# Reviewing an antibody Fv against a bacterial acylphosphatase

The starting design is a 220-residue antibody Fv bound to a helical face of an acylphosphatase from Gammaproteobacteria. Every structure and outcome here is a computational prediction, untested by experiment.

Target: MSRGADSGGSRASEGRVEGRVQGVSFRAAMQAAARRCGAAGWVRNRPDGSVEFLVQGDAAAVQAMLDWARRGPPGASVDAFNARETDPSPGLTDFEVRF

Starting design: VH: DVQLQESGPSLVKPSQTLSLTCSVTGDLITSGLFSWIRKFPGNRLEYMGYVTKDNKTEYNPSLKSRISITRDTSKNQYYLDLNSVTTEDTATYYCANSRTGYWGQGTLVTVSA VL: DIVLTQSPATLSVTPGNSVSLSCRASQSVGMLFHWYQQKSHESPRLLIKFASYRHSGIPSRFSGSGSGTDFTLSINSVETEDFGMYFCQQLFGPIETFGGGTKLEIK

Numbering is sequential along each chain. Binder residues are marked HC (heavy chain) or LC (light chain), and unmarked residues belong to the target.

The HC sits over the helix carrying Arg35 and Arg36 and reaches loop residues Gly38 and Asp94. The LC covers Cys37 and the helix containing Ala60, Ala64 and Asp67, with a salt bridge from LC Lys49 to Asp58. Each candidate is made from and compared with the baseline, the best design so far.

## 1. LC position 93

The edit is LC glycine 93 to aspartate, where the glycine backbone hydrogen-bonds to Arg36. This candidate is expected to be a stronger binder and becomes the baseline.

LC Asp93 only grazes Arg36, but HC Ser31 gains contacts with Thr93 and Asp94, and HC Ser98 with Arg36. HC Arg99 loses its bond to Gly38. A negative charge near arginine may help, though no direct salt bridge accounts for the gain.

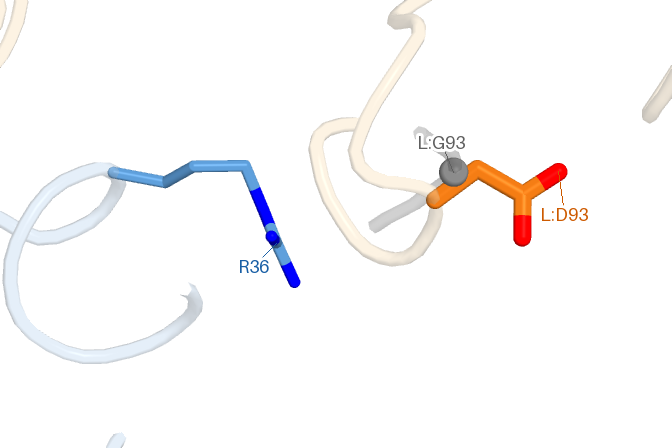
LC glycine 93 to aspartate beside Arg36, with the old side chain gray, the new one orange and target residues blue. Dashes in these pictures mark polar contacts in a single prediction; the text goes by what most predictions agree on, which may be fewer bonds.

## 2. LC positions 30, 31 and 94

Here LC glycine 30 goes to leucine, LC methionine 31 to leucine and LC proline 94 to valine. The glycine skims Asp67 and Arg71, the methionine lies along Gln63, Ala64 and Asp67, and the proline rests on Arg36. The set is predicted to destabilize the complex and is dropped.

LC Leu30 reaches Trp68 and Arg71, but LC Leu31 and LC Val94 make only faint contacts. Their lost packing may outweigh that addition.

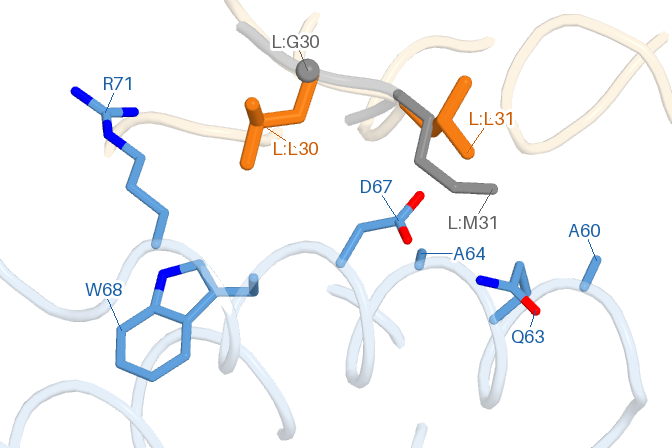
LC glycine 30 to leucine and methionine 31 to leucine, near Gln63, Ala64, Asp67, Trp68 and Arg71.

## 3. LC position 32

Changing LC leucine 32 to glycine removes a side chain that sits against Cys37. A much weaker binder is expected, so the leucine stays.

The glycine makes no lasting contact, and HC Ser31 and LC Met31 also lose contacts. The edit probably leaves a hollow over a nonpolar patch, and may loosen the loop.

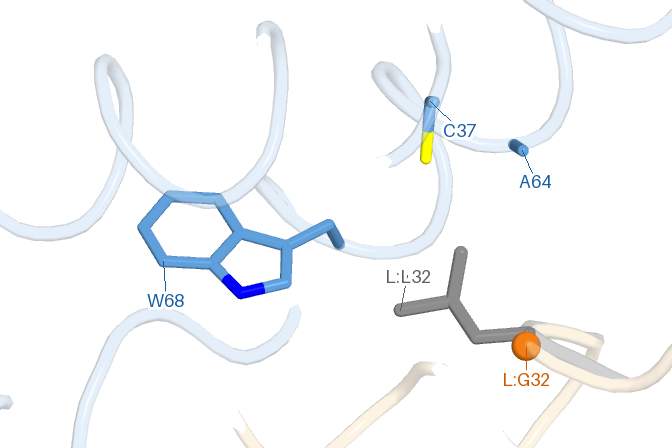
LC leucine 32 to glycine, with Cys37, Ala64 and Trp68.

## 4. LC position 31

This candidate takes LC methionine 31 to tryptophan, replacing the side chain that spans Gln63, Ala64 and Asp67. It is predicted to destabilize the complex severely and is set aside.

The Fv can no longer be placed reliably, so there are no new contacts to read. A rigid double ring may not fit where flexible methionine follows the helix.

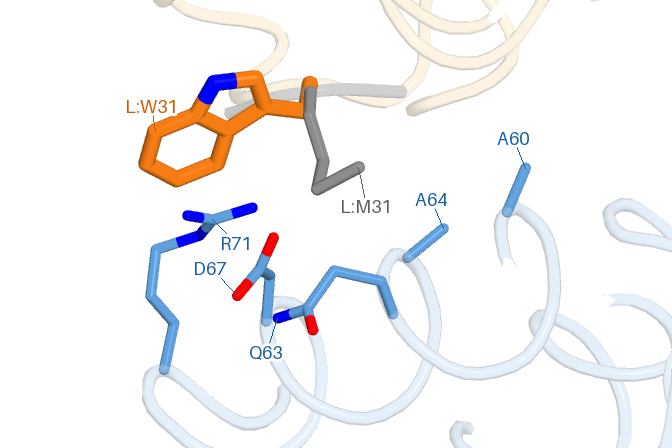
LC methionine 31 to tryptophan, with Gln63, Ala64 and Asp67.

## 5. HC position 54, LC positions 56 and 96

The edits are HC aspartate 54 to glutamate, LC serine 56 to phenylalanine and LC glutamate 96 to leucine. In the baseline, the aspartate forms a salt bridge with Arg35, the serine has no regular partner and the glutamate brushes Arg36. The result is expected to be a weaker binder and is not kept.

HC Glu54 retains the bridge but lies near the like charge of Asp94. The Fv moves, breaking hydrogen bonds from HC Ser31 and HC Ser98. Repulsion is one possible cause.

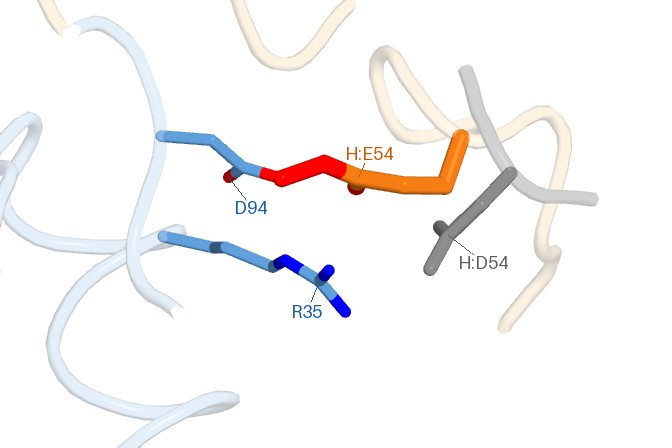
HC aspartate 54 to glutamate, with Arg35 and Asp94.

## 6. HC position 98, LC positions 52 and 92

HC serine 98 to threonine comes with LC serine 52 to asparagine and LC phenylalanine 92 to tyrosine. HC Ser98 bonds to the Arg35 backbone and touches Arg36, LC Ser52 is unengaged, and the LC Phe92 backbone bonds to Arg36. Together they are predicted to destabilize the complex sharply, and the baseline stands.

LC Tyr92 adds contacts with Trp68 and Arg71, and LC Asn52 skims Met1, but HC Thr98 disengages. Its extra methyl group may be hard to fit so near the target backbone.

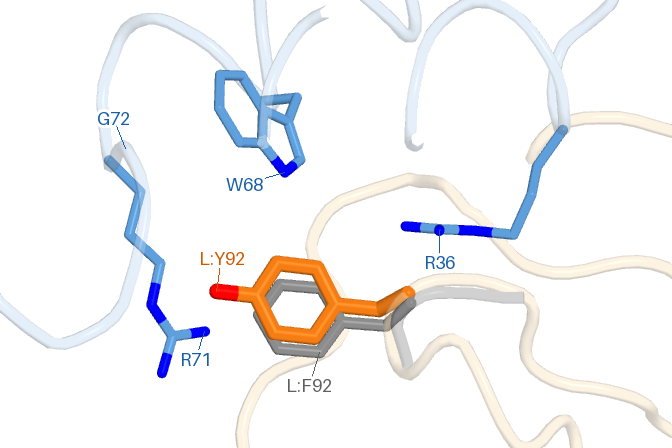
LC phenylalanine 92 to tyrosine, with Arg36, Trp68 and Arg71.

## 7. LC position 32

The residue covering Cys37 changes again, this time LC leucine 32 to asparagine. The candidate is expected to be a far weaker binder and is discarded.

No dependable binding arrangement emerges. Asparagine resembles leucine in shape but is polar, which suggests that this spot needs hydrophobic character as well as volume.

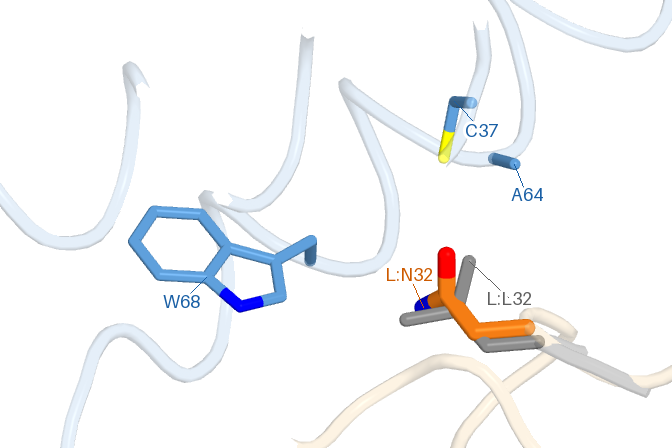
LC leucine 32 to asparagine, with Cys37, Ala64 and Trp68.

## 8. LC positions 32, 53 and 94

This set is LC leucine 32 to phenylalanine, LC tyrosine 53 to histidine and LC proline 94 to arginine. The old residues rest on Cys37, Ala60 and Arg36, respectively. A large destabilization of the complex is predicted, and none is retained.

LC Phe32 spreads across Ala33, Cys37, Ala64 and Trp68, LC His53 keeps Ala60, and LC Arg94 hardly meets Arg36. The contacts leave the loss unexplained, though a crowded ring or neighboring positive charges could contribute.

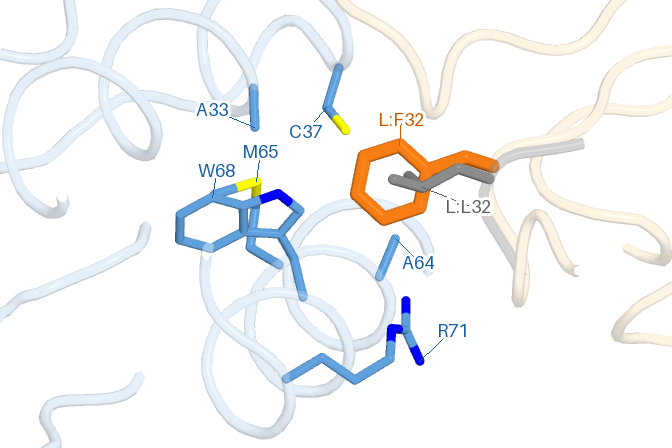
LC leucine 32 to phenylalanine, among Ala33, Cys37, Ala64 and Trp68.

## 9. HC position 32, LC positions 53 and 92

HC glycine 32 to aspartate joins LC tyrosine 53 to aspartate and LC phenylalanine 92 to leucine. The glycine lightly touches Arg35 and Asp94, the tyrosine covers Ala60, and the phenylalanine backbone bonds to Arg36. This combination is expected to be a weaker binder, leaving the baseline unchanged.

The Fv repositions, with HC Asp32 out of contact and LC Leu92 holding the backbone bond while reaching Arg71. LC Asp53 still meets Ala60 but approaches Asp58, a plausible source of repulsion.

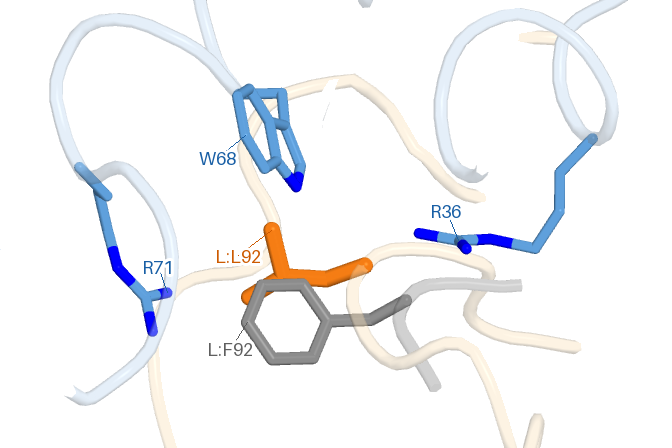
LC phenylalanine 92 to leucine, with Arg36, Trp68 and Arg71.

## 10. LC positions 32, 50 and 93

The candidate combines LC leucine 32 to isoleucine, LC phenylalanine 50 to serine and LC aspartate 93 to glutamate. The leucine touches Cys37, the ring covers Cys37, Ala60, Ala61 and Ala64, and the aspartate grazes Arg36. These edits are predicted to destabilize the complex greatly and go no further.

LC Ile32 trades Cys37 for Trp68, LC Ser50 retains only Ala60 and bonds to its backbone, and LC Glu93 stays marginal. One hydrogen bond probably cannot repay uncovering the nonpolar patch.

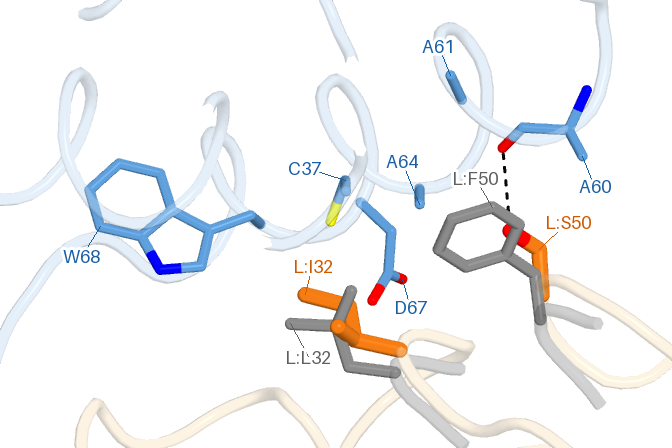
LC phenylalanine 50 to serine and leucine 32 to isoleucine, with Cys37, Ala60, Ala61, Ala64 and Trp68.

## 11. HC positions 52 and 98, LC position 53

HC threonine 52 to valine is paired with HC serine 98 to threonine and LC tyrosine 53 to aspartate. The threonine skims Arg35, the serine engages Arg35 and Arg36, and the tyrosine lies on Ala60. The expected result is a much weaker binder, which is not adopted.

The Fv shifts and HC Val52 settles against Arg35. Once again HC Thr98 loses contact and LC Asp53 nears Asp58. The repetition makes both suspect, although neither is tested alone.

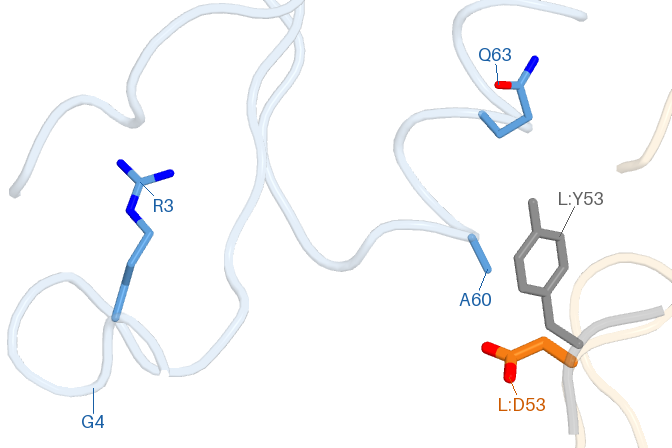
LC tyrosine 53 to aspartate, with Arg3, Ala60 and Gln63.

## 12. HC positions 53 and 99, LC position 92

The edits are HC lysine 53 to alanine, HC arginine 99 to alanine and LC phenylalanine 92 to leucine. The lysine leans on Asp94, the arginine now bonds to the Thr93 backbone, and the phenylalanine backbone bonds to Arg36. They are predicted to stabilize the complex, and all three enter the baseline.

LC Leu92 keeps its bond, HC Ala53 skims Asp94, and HC Ala99 lightly touches Arg35 through Gly38. The Fv reseats and loses hydrogen bonds from HC Ser31 and HC Ser98, so contacts do not explain the gain. Shedding bulky positive groups near an arginine-rich surface may help.

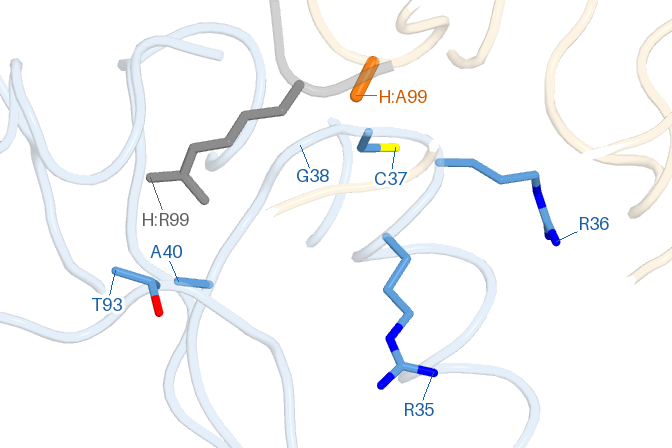
HC arginine 99 to alanine, with Arg35, Arg36, Cys37, Gly38 and Thr93.

## 13. HC position 30, LC positions 32 and 94

HC threonine 30 to lysine accompanies LC leucine 32 to methionine and LC proline 94 to valine. The threonine has no consistent contact, the leucine meets Cys37, and the proline now only brushes Arg36. Predicted stability is about the same, so the baseline remains.

With the Fv repositioned, HC Lys30 reaches Thr93, LC Met32 keeps Cys37, and LC Val94 stays peripheral. Methionine seems tolerated, perhaps because it is nonpolar, flexible and close to leucine in size.

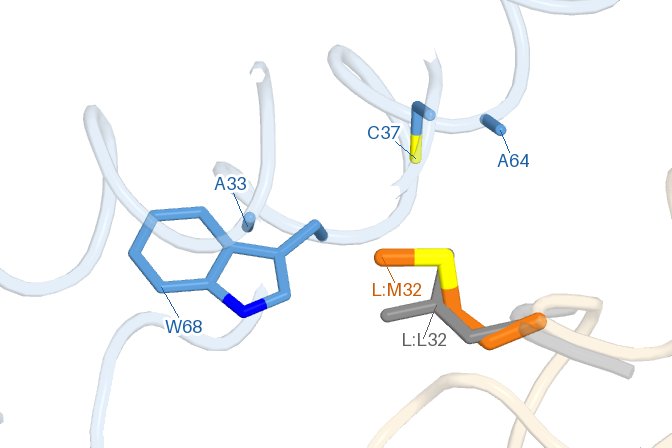
LC leucine 32 to methionine, with Ala33, Cys37, Ala64 and Trp68.

## 14. HC positions 33, 54 and 99

This candidate has HC leucine 33 to isoleucine, HC aspartate 54 to tyrosine and HC alanine 99 to valine. The leucine lies across Arg35 and Arg36, the aspartate pairs with Arg35, and the alanine skims Arg35 through Gly38. It is expected to be a far weaker binder and is dropped.

The binding position changes. HC Ile33 loses Arg36, HC Tyr54 exchanges the salt bridge for contact with Asp94, and HC Val99 grazes only Gly38. A looser hold on the arginine pair is the likely cost.

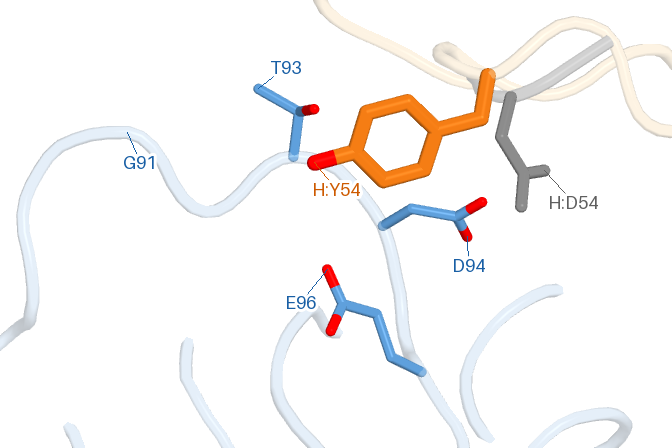
HC aspartate 54 to tyrosine near Thr93 and Asp94, with the old binder overlaid on the new pose.

## 15. HC positions 27 and 53, LC position 30

Here HC aspartate 27 goes to methionine, HC alanine 53 to arginine and LC glycine 30 to glutamate. The aspartate has no steady partner, the alanine brushes Asp94, and the glycine skims Asp67 and Arg71. The complex is predicted to be heavily destabilized, and the edits are not kept.

The modelled placement is too uncertain to identify a cause. Glutamate near Asp67 and renewed bulk at HC position 53 are both possibilities.

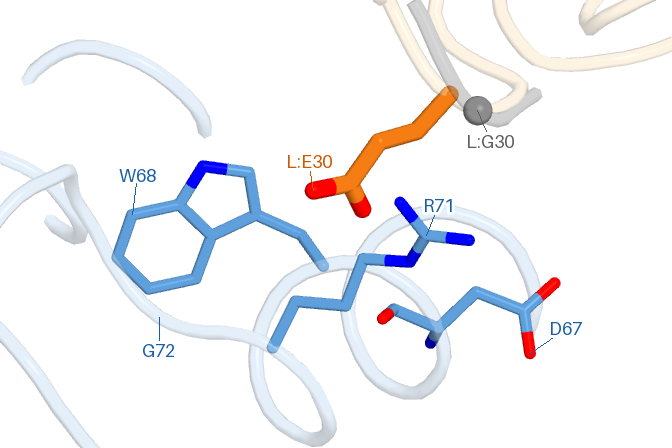
LC glycine 30 to glutamate, with Asp67, Trp68 and Arg71.

## 16. HC positions 30 and 101, LC position 30

HC threonine 30 to lysine is combined with HC glycine 101 to leucine and LC glycine 30 to leucine. Neither HC residue has a lasting contact, while the LC glycine skims Asp67 and Arg71. A stronger binder is expected, and this candidate becomes the baseline.

HC Lys30 meets Thr93, LC Leu30 rests against Trp68 and Arg71, and HC Leu101 stays out of contact. The Fv adjusts, restoring the HC Ser31 and HC Ser98 hydrogen bonds. Wider coverage may explain the gain, but both position 30 edits appear earlier in sets that do not improve, so no single edit earns the credit.

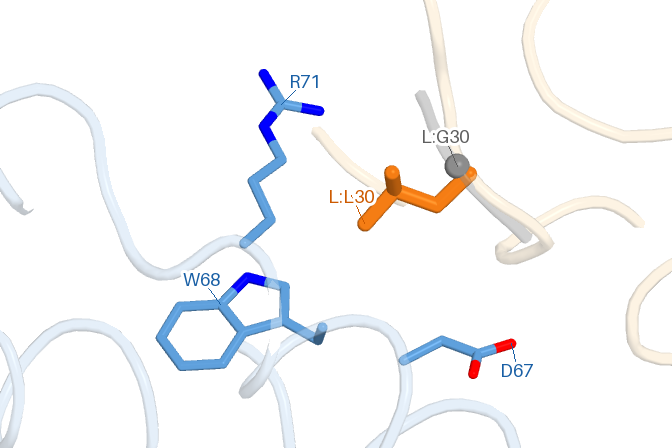
LC glycine 30 to leucine, with Asp67, Trp68 and Arg71.

## 17. HC position 33, LC positions 54 and 96

The edits are HC leucine 33 to tyrosine, LC arginine 54 to threonine and LC glutamate 96 to glycine. The leucine covers Arg35 and Arg36, the arginine has a backbone bond with Ser2, and the glutamate grazes Arg36. The trio is predicted to destabilize the complex substantially and is set aside.

HC Tyr33 still meets both arginines, but the two LC positions lose contact. As the Fv moves, LC Leu91 leaves Cys37 and LC Pro94 leaves Arg36. The larger ring or the lost negative charge could be responsible.

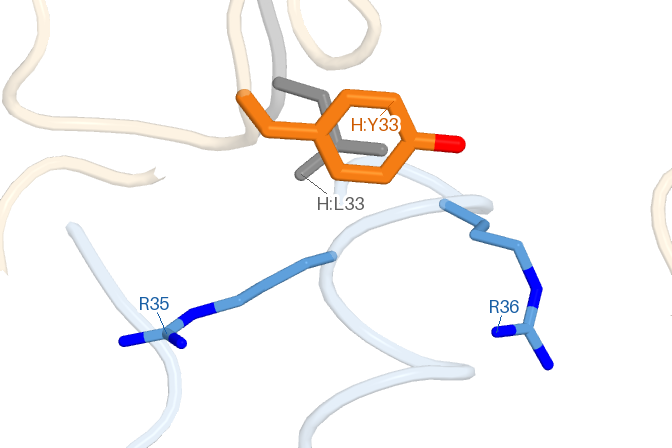
HC leucine 33 to tyrosine, with Arg35 and Arg36.

## 18. LC position 53

The single edit LC tyrosine 53 to valine shortens a side chain resting on Ala60. The candidate is expected to bind about as well as the baseline, which stays.

Valine still covers Ala60, suggesting that the ring is dispensable. LC Met31 loses its helix contacts without an evident penalty, so those contacts alone may not explain the earlier results at that position.

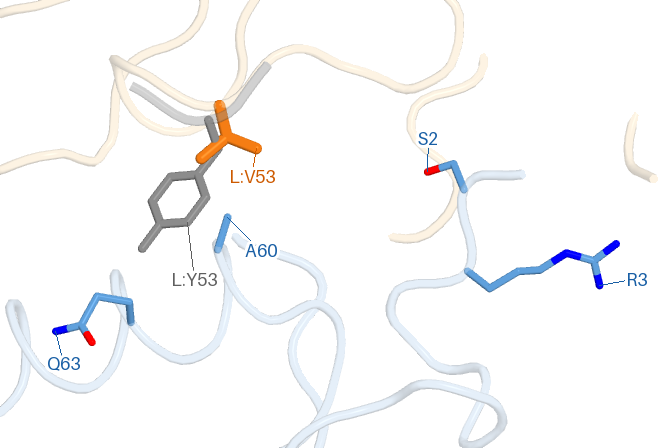
LC tyrosine 53 to valine, with Ser2, Arg3, Ala60 and Gln63.

## The resulting design

Candidate 16 is the best overall. It has a confidently modelled interface and is expected to be a much stronger binder than the start. It carries HC Lys30, HC Ala53, HC Ala99, HC Leu101, LC Leu30, LC Leu92 and LC Asp93.

Final design: VH: DVQLQESGPSLVKPSQTLSLTCSVTGDLIKSGLFSWIRKFPGNRLEYMGYVTADNKTEYNPSLKSRISITRDTSKNQYYLDLNSVTTEDTATYYCANSATLYWGQGTLVTVSA VL: DIVLTQSPATLSVTPGNSVSLSCRASQSVLMLFHWYQQKSHESPRLLIKFASYRHSGIPSRFSGSGSGTDFTLSINSVETEDFGMYFCQQLLDPIETFGGGTKLEIK

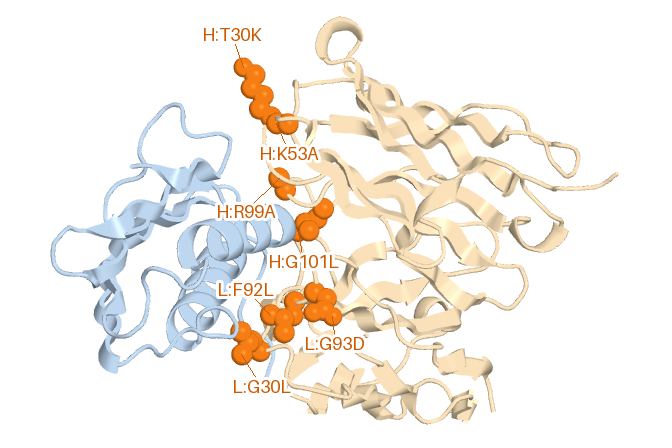
The final complex, with the target pale blue, the binder pale orange and side chains that differ from the start as orange spheres.

## What this target wants

The predictions favor nonpolar cover over Cys37, Ala60, Ala61 and Ala64, supplied by LC Phe50 and a medium-sized residue at LC position 32, leucine or possibly methionine. LC Met31 lies along the helix, and LC Leu30 extends coverage to Trp68 and Arg71.

Around Arg35 and Arg36, they favor HC Leu33 for packing, HC Asp54 for a salt bridge, small residues at HC positions 98 and 99, and LC Asp93 nearby. The backbones of LC Leu91 and LC Leu92 bond to Arg36. At the edges, LC Lys49 pairs with Asp58, while HC Lys30 and HC Ser31 hold Thr93.

The clearest things to avoid, each predicted from a single edit, are glycine or asparagine at LC position 32 and tryptophan at LC position 31. Combined edits also caution against threonine at HC position 98, a negative charge beside Asp58, and losing the LC Phe50 ring.